Biochemist: The target is a STAS/SEC14 domain-containing protein from Cytophagales, possibly a single domain of it: MLPALTTPYCEVYLHLGPAAALEMRWLSYVPSAEFRANVEQALALARRQPLLGWVADDRLLGAVRPRDLDWVLQTVLPAIEAAGVERFALLESQDAINRMTIAGMYEQALPARDFEVRQFMDNNVARAWATGHDQAL

The starting binder is a nanobody: QVQLQESGGGLVQPGGSLRLSCAASGFTFSKDGMSWVRQAPGEGREWVSAITSGGLFIYYADSVKGRFTIARDNVKNTLYLLMDSLKSDDTAVYYCARLSPNARRNTLEFIWGQGTQVTVSS

Predicted complex (target, then binder):
Amino acid sequence: MLPALTTPYCEVYLHLGPAAALEMRWLSYVPSAEFRANVEQALALARRQPLLGWVADDRLLGAVRPRDLDWVLQTVLPAIEAAGVERFALLESQDAINRMTIAGMYEQALPARDFEVRQFMDNNVARAWATGHDQAL
Amino acid sequence: QVQLQESGGGLVQPGGSLRLSCAASGFTFSKDGMSWVRQAPGEGREWVSAITSGGLFIYYADSVKGRFTIARDNVKNTLYLLMDSLKSDDTAVYYCARLSPNARRNTLEFIWGQGTQVTVSS
């Protein structure tokens, strides 16, 4: 696990296993401008190497505004897919409203995407799947 | 115009079962996530279960997991909550709730039904 970025709002890690995964771990509620800026920095890091997986650790993420979710659907998920990601591991937000709205976004996105979304309660299990340590490789 | 009408509540013994229904009208039901929320006497509202617009993602509170089943019928515009193994702690008014994003206001909007009473007497 290699720290790649630390901001007041998130931590980004590179995980190396049978394949590489990028983990984006939110630390708190985040305003729209900072949300988008931090996601863009993580995407820039994702473009530096081939990735199998993406780990979205949303457990401490507060409510994300509808326009920012639309931006994720229309801009971020295609960029993650273009980086080669096949495995998207989600640790769901502790905020019930945020959890439901993010799940609704993924439900809308899944038919158009080549990557698989799985939900996890444990970040070690999520990381193992995202790096190809599981039996599904 | 938007209406959510719950039904199927009643008095039941511990260990019993009930099926709640929520009839929806005045909006495109299949585009919105739905949830069940309950309120026991003297308590705040507690979310119970939620289901995304297409039914692909389903969530339960830990207190009801394994006993309750949420379902939706997007043809009939109806939300269901199948409640098994009922306990006295399940006594509450149960509300159907619509979760609708409003991109213009950049907000998530909740619309609530009138509620149906579930009483588990012991």
């Amino acid at each position: 696990m290699l720290p790649a970025l630390t901001t007041p709002y998130c931590e980004v890690y590179l995980h190396l296993g049978p394949a590489a995964a990028l983990e984006m771990r939110w630390l708190s509620y985040v305003p729209s401008a900072e949300f988008r800026a931090n996601v863009e920095q993580a995407l820039a890091l994702a473009r530096r190497q081939p990735l199998l997986g993406w780990v979205a650790d949303d457990r401490l993420l507060g409510a994300v505004r509808p326009r920012d979710l639309d931006w994720v659907l229309q801009t971020v998920l295609p960029a993650i897919e273009a980086a080669g990601v096949e495995r998207f591991a989600l640790l769901e937000s502790q905020d019930a409203i945020n959890r439901m709205t993010i799940a609704g976004m993924y439900e809308q996105a899944l038919p158009a995407r080549d990557f698989e979304v799985r939900q996890f309660m444990d970040n070690n299990v999520a990381r193992a799947w995202a790096t190809g340590h599981d039996q599904a490789l | 115009q938007v209406q959510l009408q719950e039904s199927g509540g009643g008095l039941v013994q511990p260990g019993g079962s009930l099926r709640l229904s929520c009839a929806a009208s005045g909006f495109t039901f299949s585009k919105d996530g739905m949830s069940w929320v309950r309120q026991a006497p003297g308590e705040g509202r507690e979310w119970v279960s939620a289901i995304t617009s297409g039914g692909l993602f389903i969530y339960y509170a830990d207190s009801v997991k394994g006993r309750f089943t949420i379902a939706r019928d997007n043809v009939k515009n109806t939300l269901y909550l199948l409640m098994d193994s009922l306990k006295s702690d399940d006594t509450a008014v149960y509300y159907c709730a619509r979760l609708s994003p409003n991109a213009r206001r950049n907000t998530l909007e909740f619309i609530w039904g009138q509620g149906t009473q579930v009483t588990v007497s012991s």

Where is the site?

Structural biologist: It is mostly helical, taking in target residues around V64 to L69 and E92 to L110, plus Q119 on a strand. Nothing here is measured: structures and outcomes alike are computed.

Biochemist: Each mutant is made from the best design so far and compared with it. What does Y59K in the binder's CDR2 do?

Structural biologist: The starting nanobody cannot be placed reliably on the target, so none of its residues has known partners. Predicted binding is reduced. The mutant's placement is uncertain too, leaving the cost of trading a ring for a positive charge unexplained.

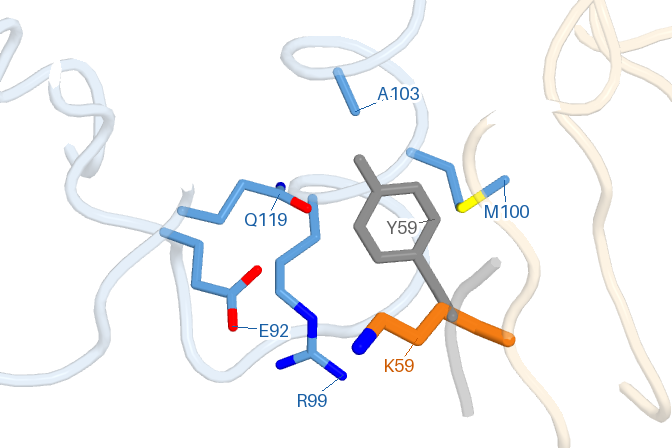
Binder Y59K, old side chain gray and new orange, with target E92, R99, M100, A103 and Q119 in blue. Each close-up shows one of several predicted models, with close polar atoms joined by dashes; the text goes by what most predictions agree on, which may be fewer bonds.

Biochemist: What about G33R+G54M?

Structural biologist: These give long side chains to glycines in CDR1 and CDR2. The modelled interaction gets weaker, with no dependable structure to implicate either.

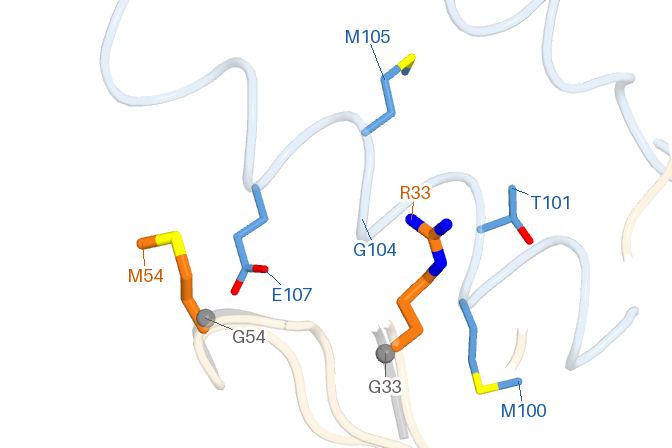
Binder G33R+G54M with target M100, T101, G104, M105 and E107.

Biochemist: And G33Q+L56D?

Structural biologist: Glycine becomes glutamine, and a hydrophobic CDR2 residue turns acidic. Predicted binding falls, and the contacts remain unknown.

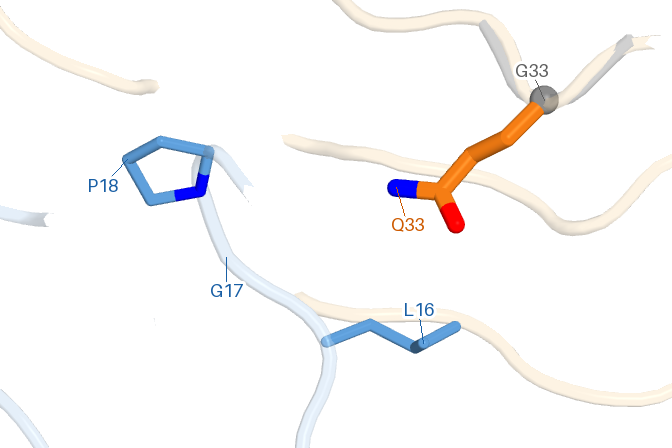
Binder G33Q with target L16, G17 and P18, the old binder overlaid on the new pose.

Biochemist: How does T52N+A103F fare?

Structural biologist: It puts an amide in CDR2 and an aromatic ring in CDR3. The pair weakens the modelled interaction, and their effects cannot be separated.

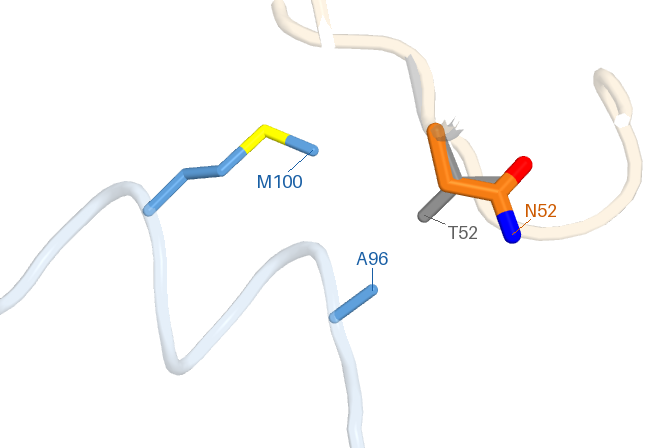
Binder T52N with target A96 and M100, the old binder overlaid on the new pose.

Biochemist: What about T52S?

Structural biologist: Serine keeps threonine's hydroxyl but lacks its methyl. Predicted binding is reduced, so the methyl may matter, though no trustworthy pose shows how.

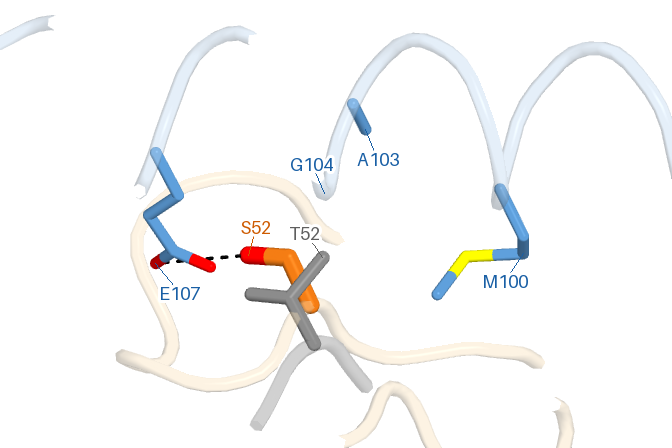
Binder T52S with target M100, A103, G104 and E107.

Biochemist: And the binder's A103D?

Structural biologist: A small nonpolar side chain becomes charged. The modelled interaction gets weaker, for reasons the uncertain structure cannot reveal.

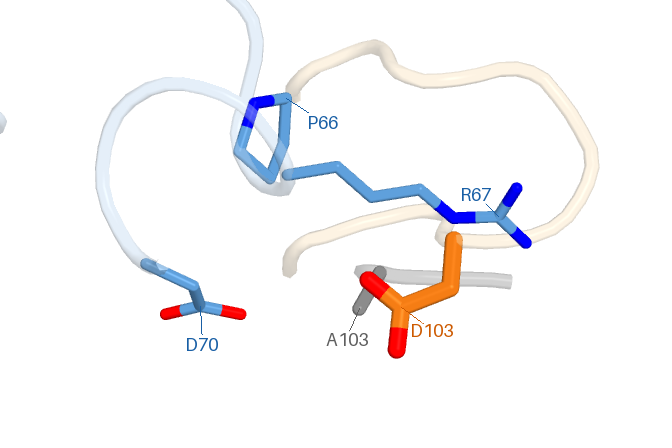
Binder A103D with target P66, R67 and D70.

Biochemist: What happens with F57I?

Structural biologist: A flat ring in CDR2 gives way to a branched chain. Predicted binding drops. Hydrophobicity alone may be insufficient here, but there are no reliable contacts to check.

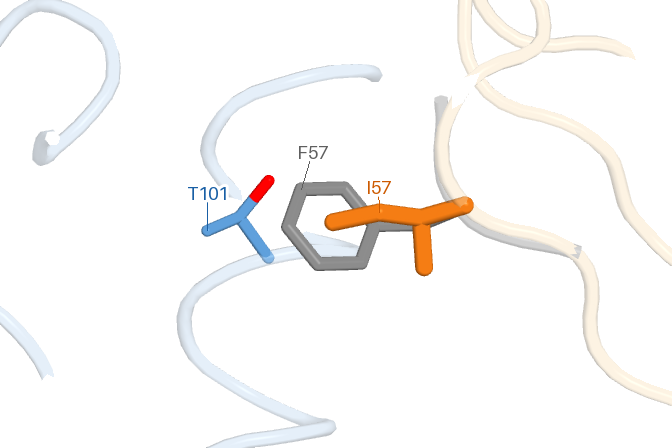
Binder F57I with target T101, the old binder overlaid on the new pose.

Biochemist: And L56M+F110L?

Structural biologist: Both are hydrophobic swaps, in CDR2 and CDR3 respectively. Predicted binding is improved, and this replaces the start as the best design so far. The nanobody now has a credible pose: its M56 rests against target E107 and L110, and hydrogen-bonds to E107 through its backbone. The binder's own L110 makes no consistent contact. Flexible methionine may fit better, but either replacement could be responsible.

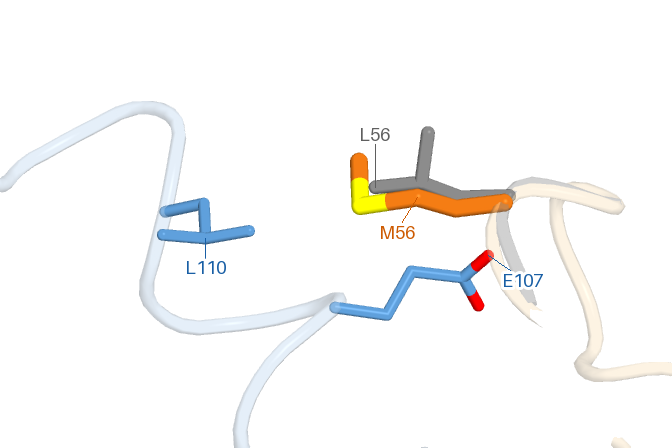
Binder L56M with target E107 and L110.

Biochemist: What does N106D do?

Structural biologist: In CDR3, N106 lies against target R65 and R67 and hydrogen-bonds to the R67 backbone. The modelled interaction gets much stronger, so D106 is carried forward. It keeps those contacts and adds a salt bridge to R65. Nearby, binder A103 loses its backbone hydrogen bond to target R67 and meets target D70. Aspartate has nearly asparagine's shape, so the gain probably comes from placing a negative charge beside the arginines.

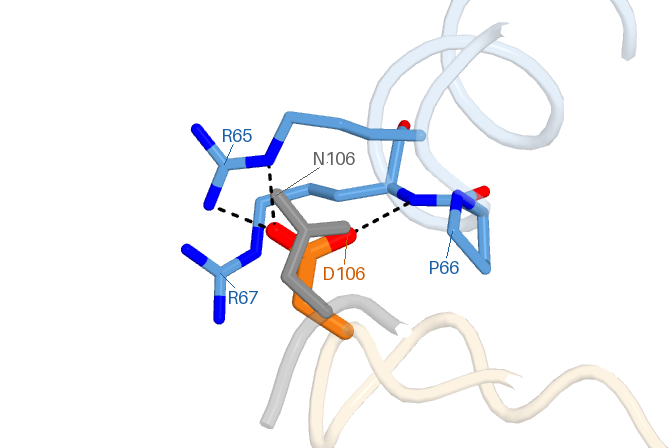
Binder N106D with target R65, P66 and R67.

Biochemist: How about T52S+D106N?

Structural biologist: Binder T52 touches target M100 and A103 and hydrogen-bonds to E107, while D106 supplies that salt bridge. Predicted binding is greatly reduced, and the pose becomes uncertain again. Undoing the previous gain could account for this, although losing threonine's methyl may also cost packing.

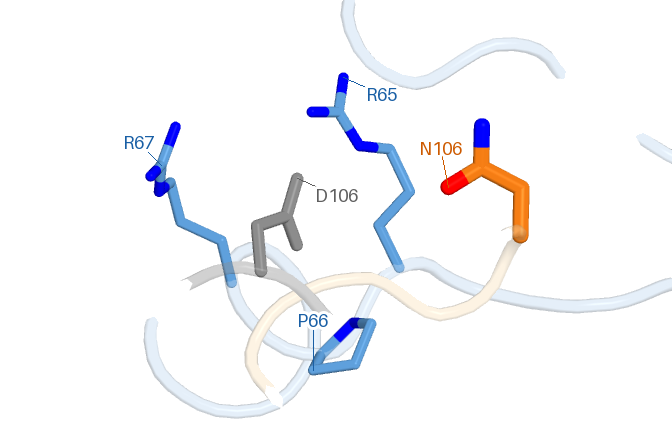
Binder D106N with target R65, P66 and R67, the mutant overlaid on the earlier design's pose.

Biochemist: And S53D+M56T?

Structural biologist: Binder S53 hydrogen-bonds to target E107 through both backbone and side chain, and M56 contacts the same glutamate and target L110. The modelled interaction weakens sharply, leaving no reliable placement. Aspartate may repel E107, and threonine lacks methionine's reach, but neither is tested alone.

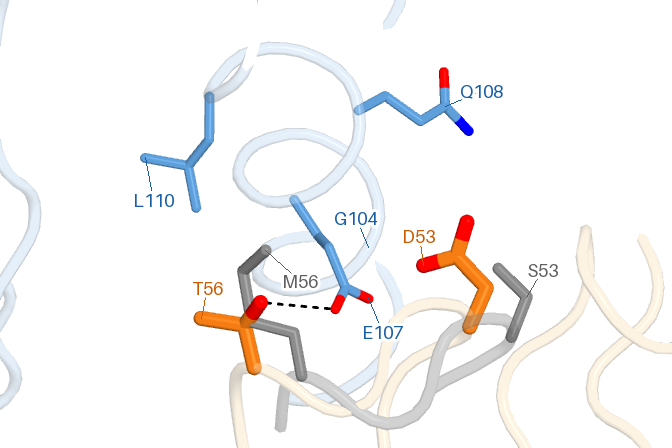
Binder S53D+M56T with target G104, E107, Q108 and L110.

Biochemist: What about M56T+D106N?

Structural biologist: Binder M56 sits against target E107 and L110, and D106 against the arginines. Predicted binding is much reduced. T56 keeps the E107 contacts and adds a hydrogen bond, but misses target L110, while N106 cannot form the salt bridge. Binder L99 also leaves target T101, and binder A103 shifts from target D70 back to R67. The extra hydrogen bond apparently cannot repay the lost charge and packing.

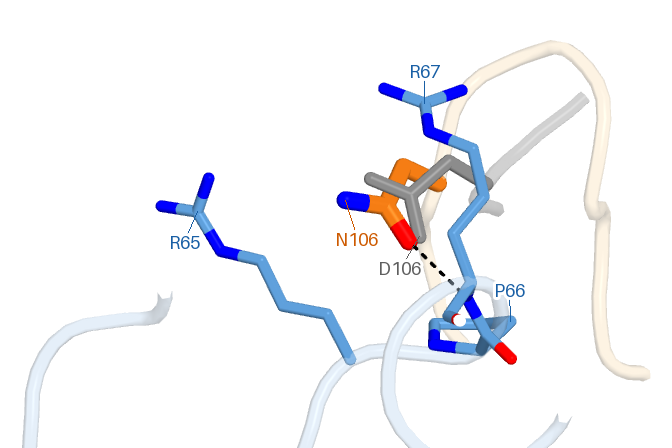
Binder D106N with target R65, P66 and R67.

Biochemist: How does R104G fare?

Structural biologist: In CDR3, R104 uses its backbone to hydrogen-bond to target R67. The modelled interaction gets far weaker. Glycine only grazes R67, binder D106 loses its packing with target R65 and its bond to the R67 backbone, and binder A103 leaves target D70. Binder R105 does gain a backbone hydrogen bond with R67 and a salt bridge with D70. Glycine's flexibility probably lets the loop rearrange unfavorably.

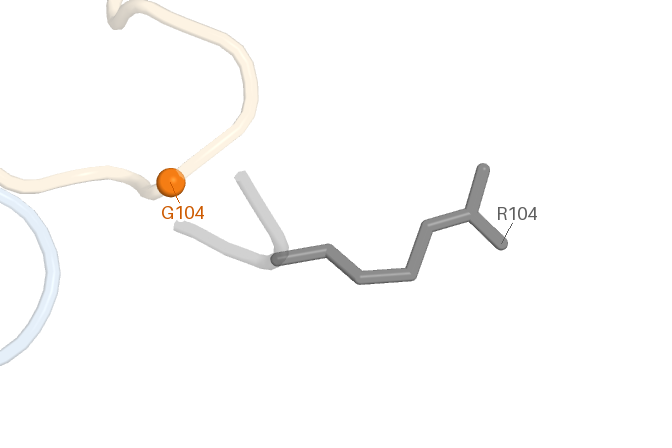
Binder R104G, the old binder overlaid on the new pose, with no target residue near enough to draw.

Biochemist: And G33F?

Structural biologist: Binder G33 just brushes target M100. Predicted binding falls steeply. The ring contacts target M100, T101 and G104, and binder Y59 gains a hydrogen bond to target Q119, but binder L108 loses touch with T101. Despite the added contacts, the bulk may crowd a closely fitting surface.

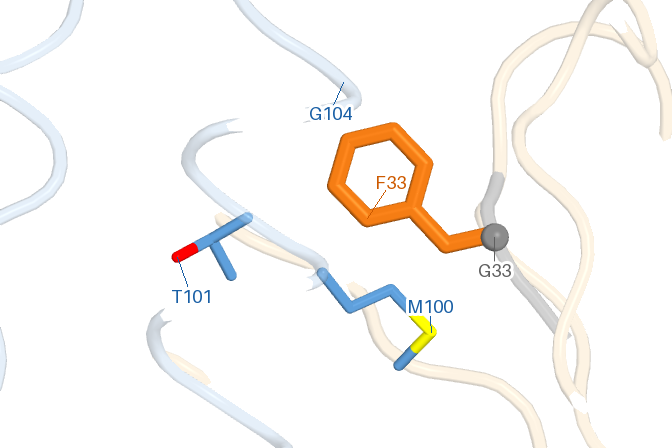
Binder G33F with target M100, T101 and G104.

Biochemist: What does L108Y do?

Structural biologist: In CDR3, L108 leans on target T101. The modelled interaction gets stronger, and the replacement is kept. Tyrosine retains T101 and also reaches target P66 and L69. Binder A103 trades target D70 for its backbone bond to R67, and binder D106 loses its salt bridge with R65. The ring's wider cover of a largely nonpolar patch plausibly outweighs that loss.

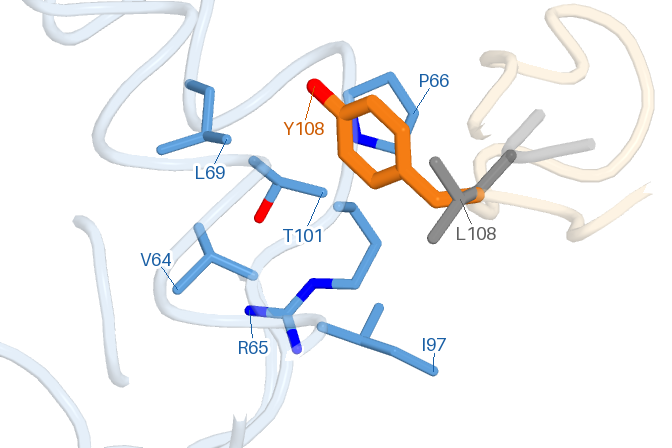
Binder L108Y with target V64, R65, P66, L69, I97 and T101.

Biochemist: Which design comes out best overall?

Structural biologist: The one carrying L56M+N106D+L108Y+F110L, with a confidently modelled interface and predicted binding far above the start: QVQLQESGGGLVQPGGSLRLSCAASGFTFSKDGMSWVRQAPGEGREWVSAITSGGMFIYYADSVKGRFTIARDNVKNTLYLLMDSLKSDDTAVYYCARLSPNARRDTYELIWGQGTQVTVSS

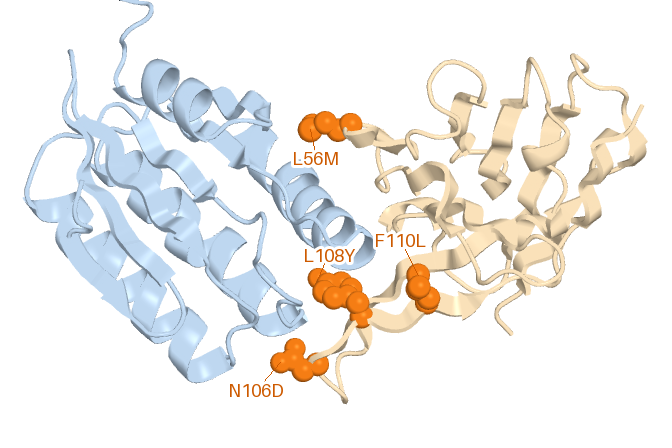
The final complex, target pale blue and binder pale orange, with side chains that differ from the start as orange spheres.

Biochemist: So what does this target want from a binder?

Structural biologist: The predictions favor a CDR2 that surrounds target E107 with hydrogen bonds, from the T52 and S53 hydroxyls and the backbone of residues 53 to 56, with M56 packed alongside. They also favor aromatic rings next door: binder F57 meets target A103, Y106, E107 and Q119, while binder Y59 covers target R99, M100 and A103 and hydrogen-bonds to E92. Binder W47, A50, L99 and L110 add hydrophobic contact across target A96, I97, M100 and T101.

In CDR3, single replacements support aspartate at 106, which in the final model lies against target R65 and forms a salt bridge with R67, and tyrosine at 108, against target P66, L69 and T101. The predictions disfavor bulk at binder position 33 and glycine at 104 and, less certainly because they come from paired replacements, acidic residues in the loop that holds target E107.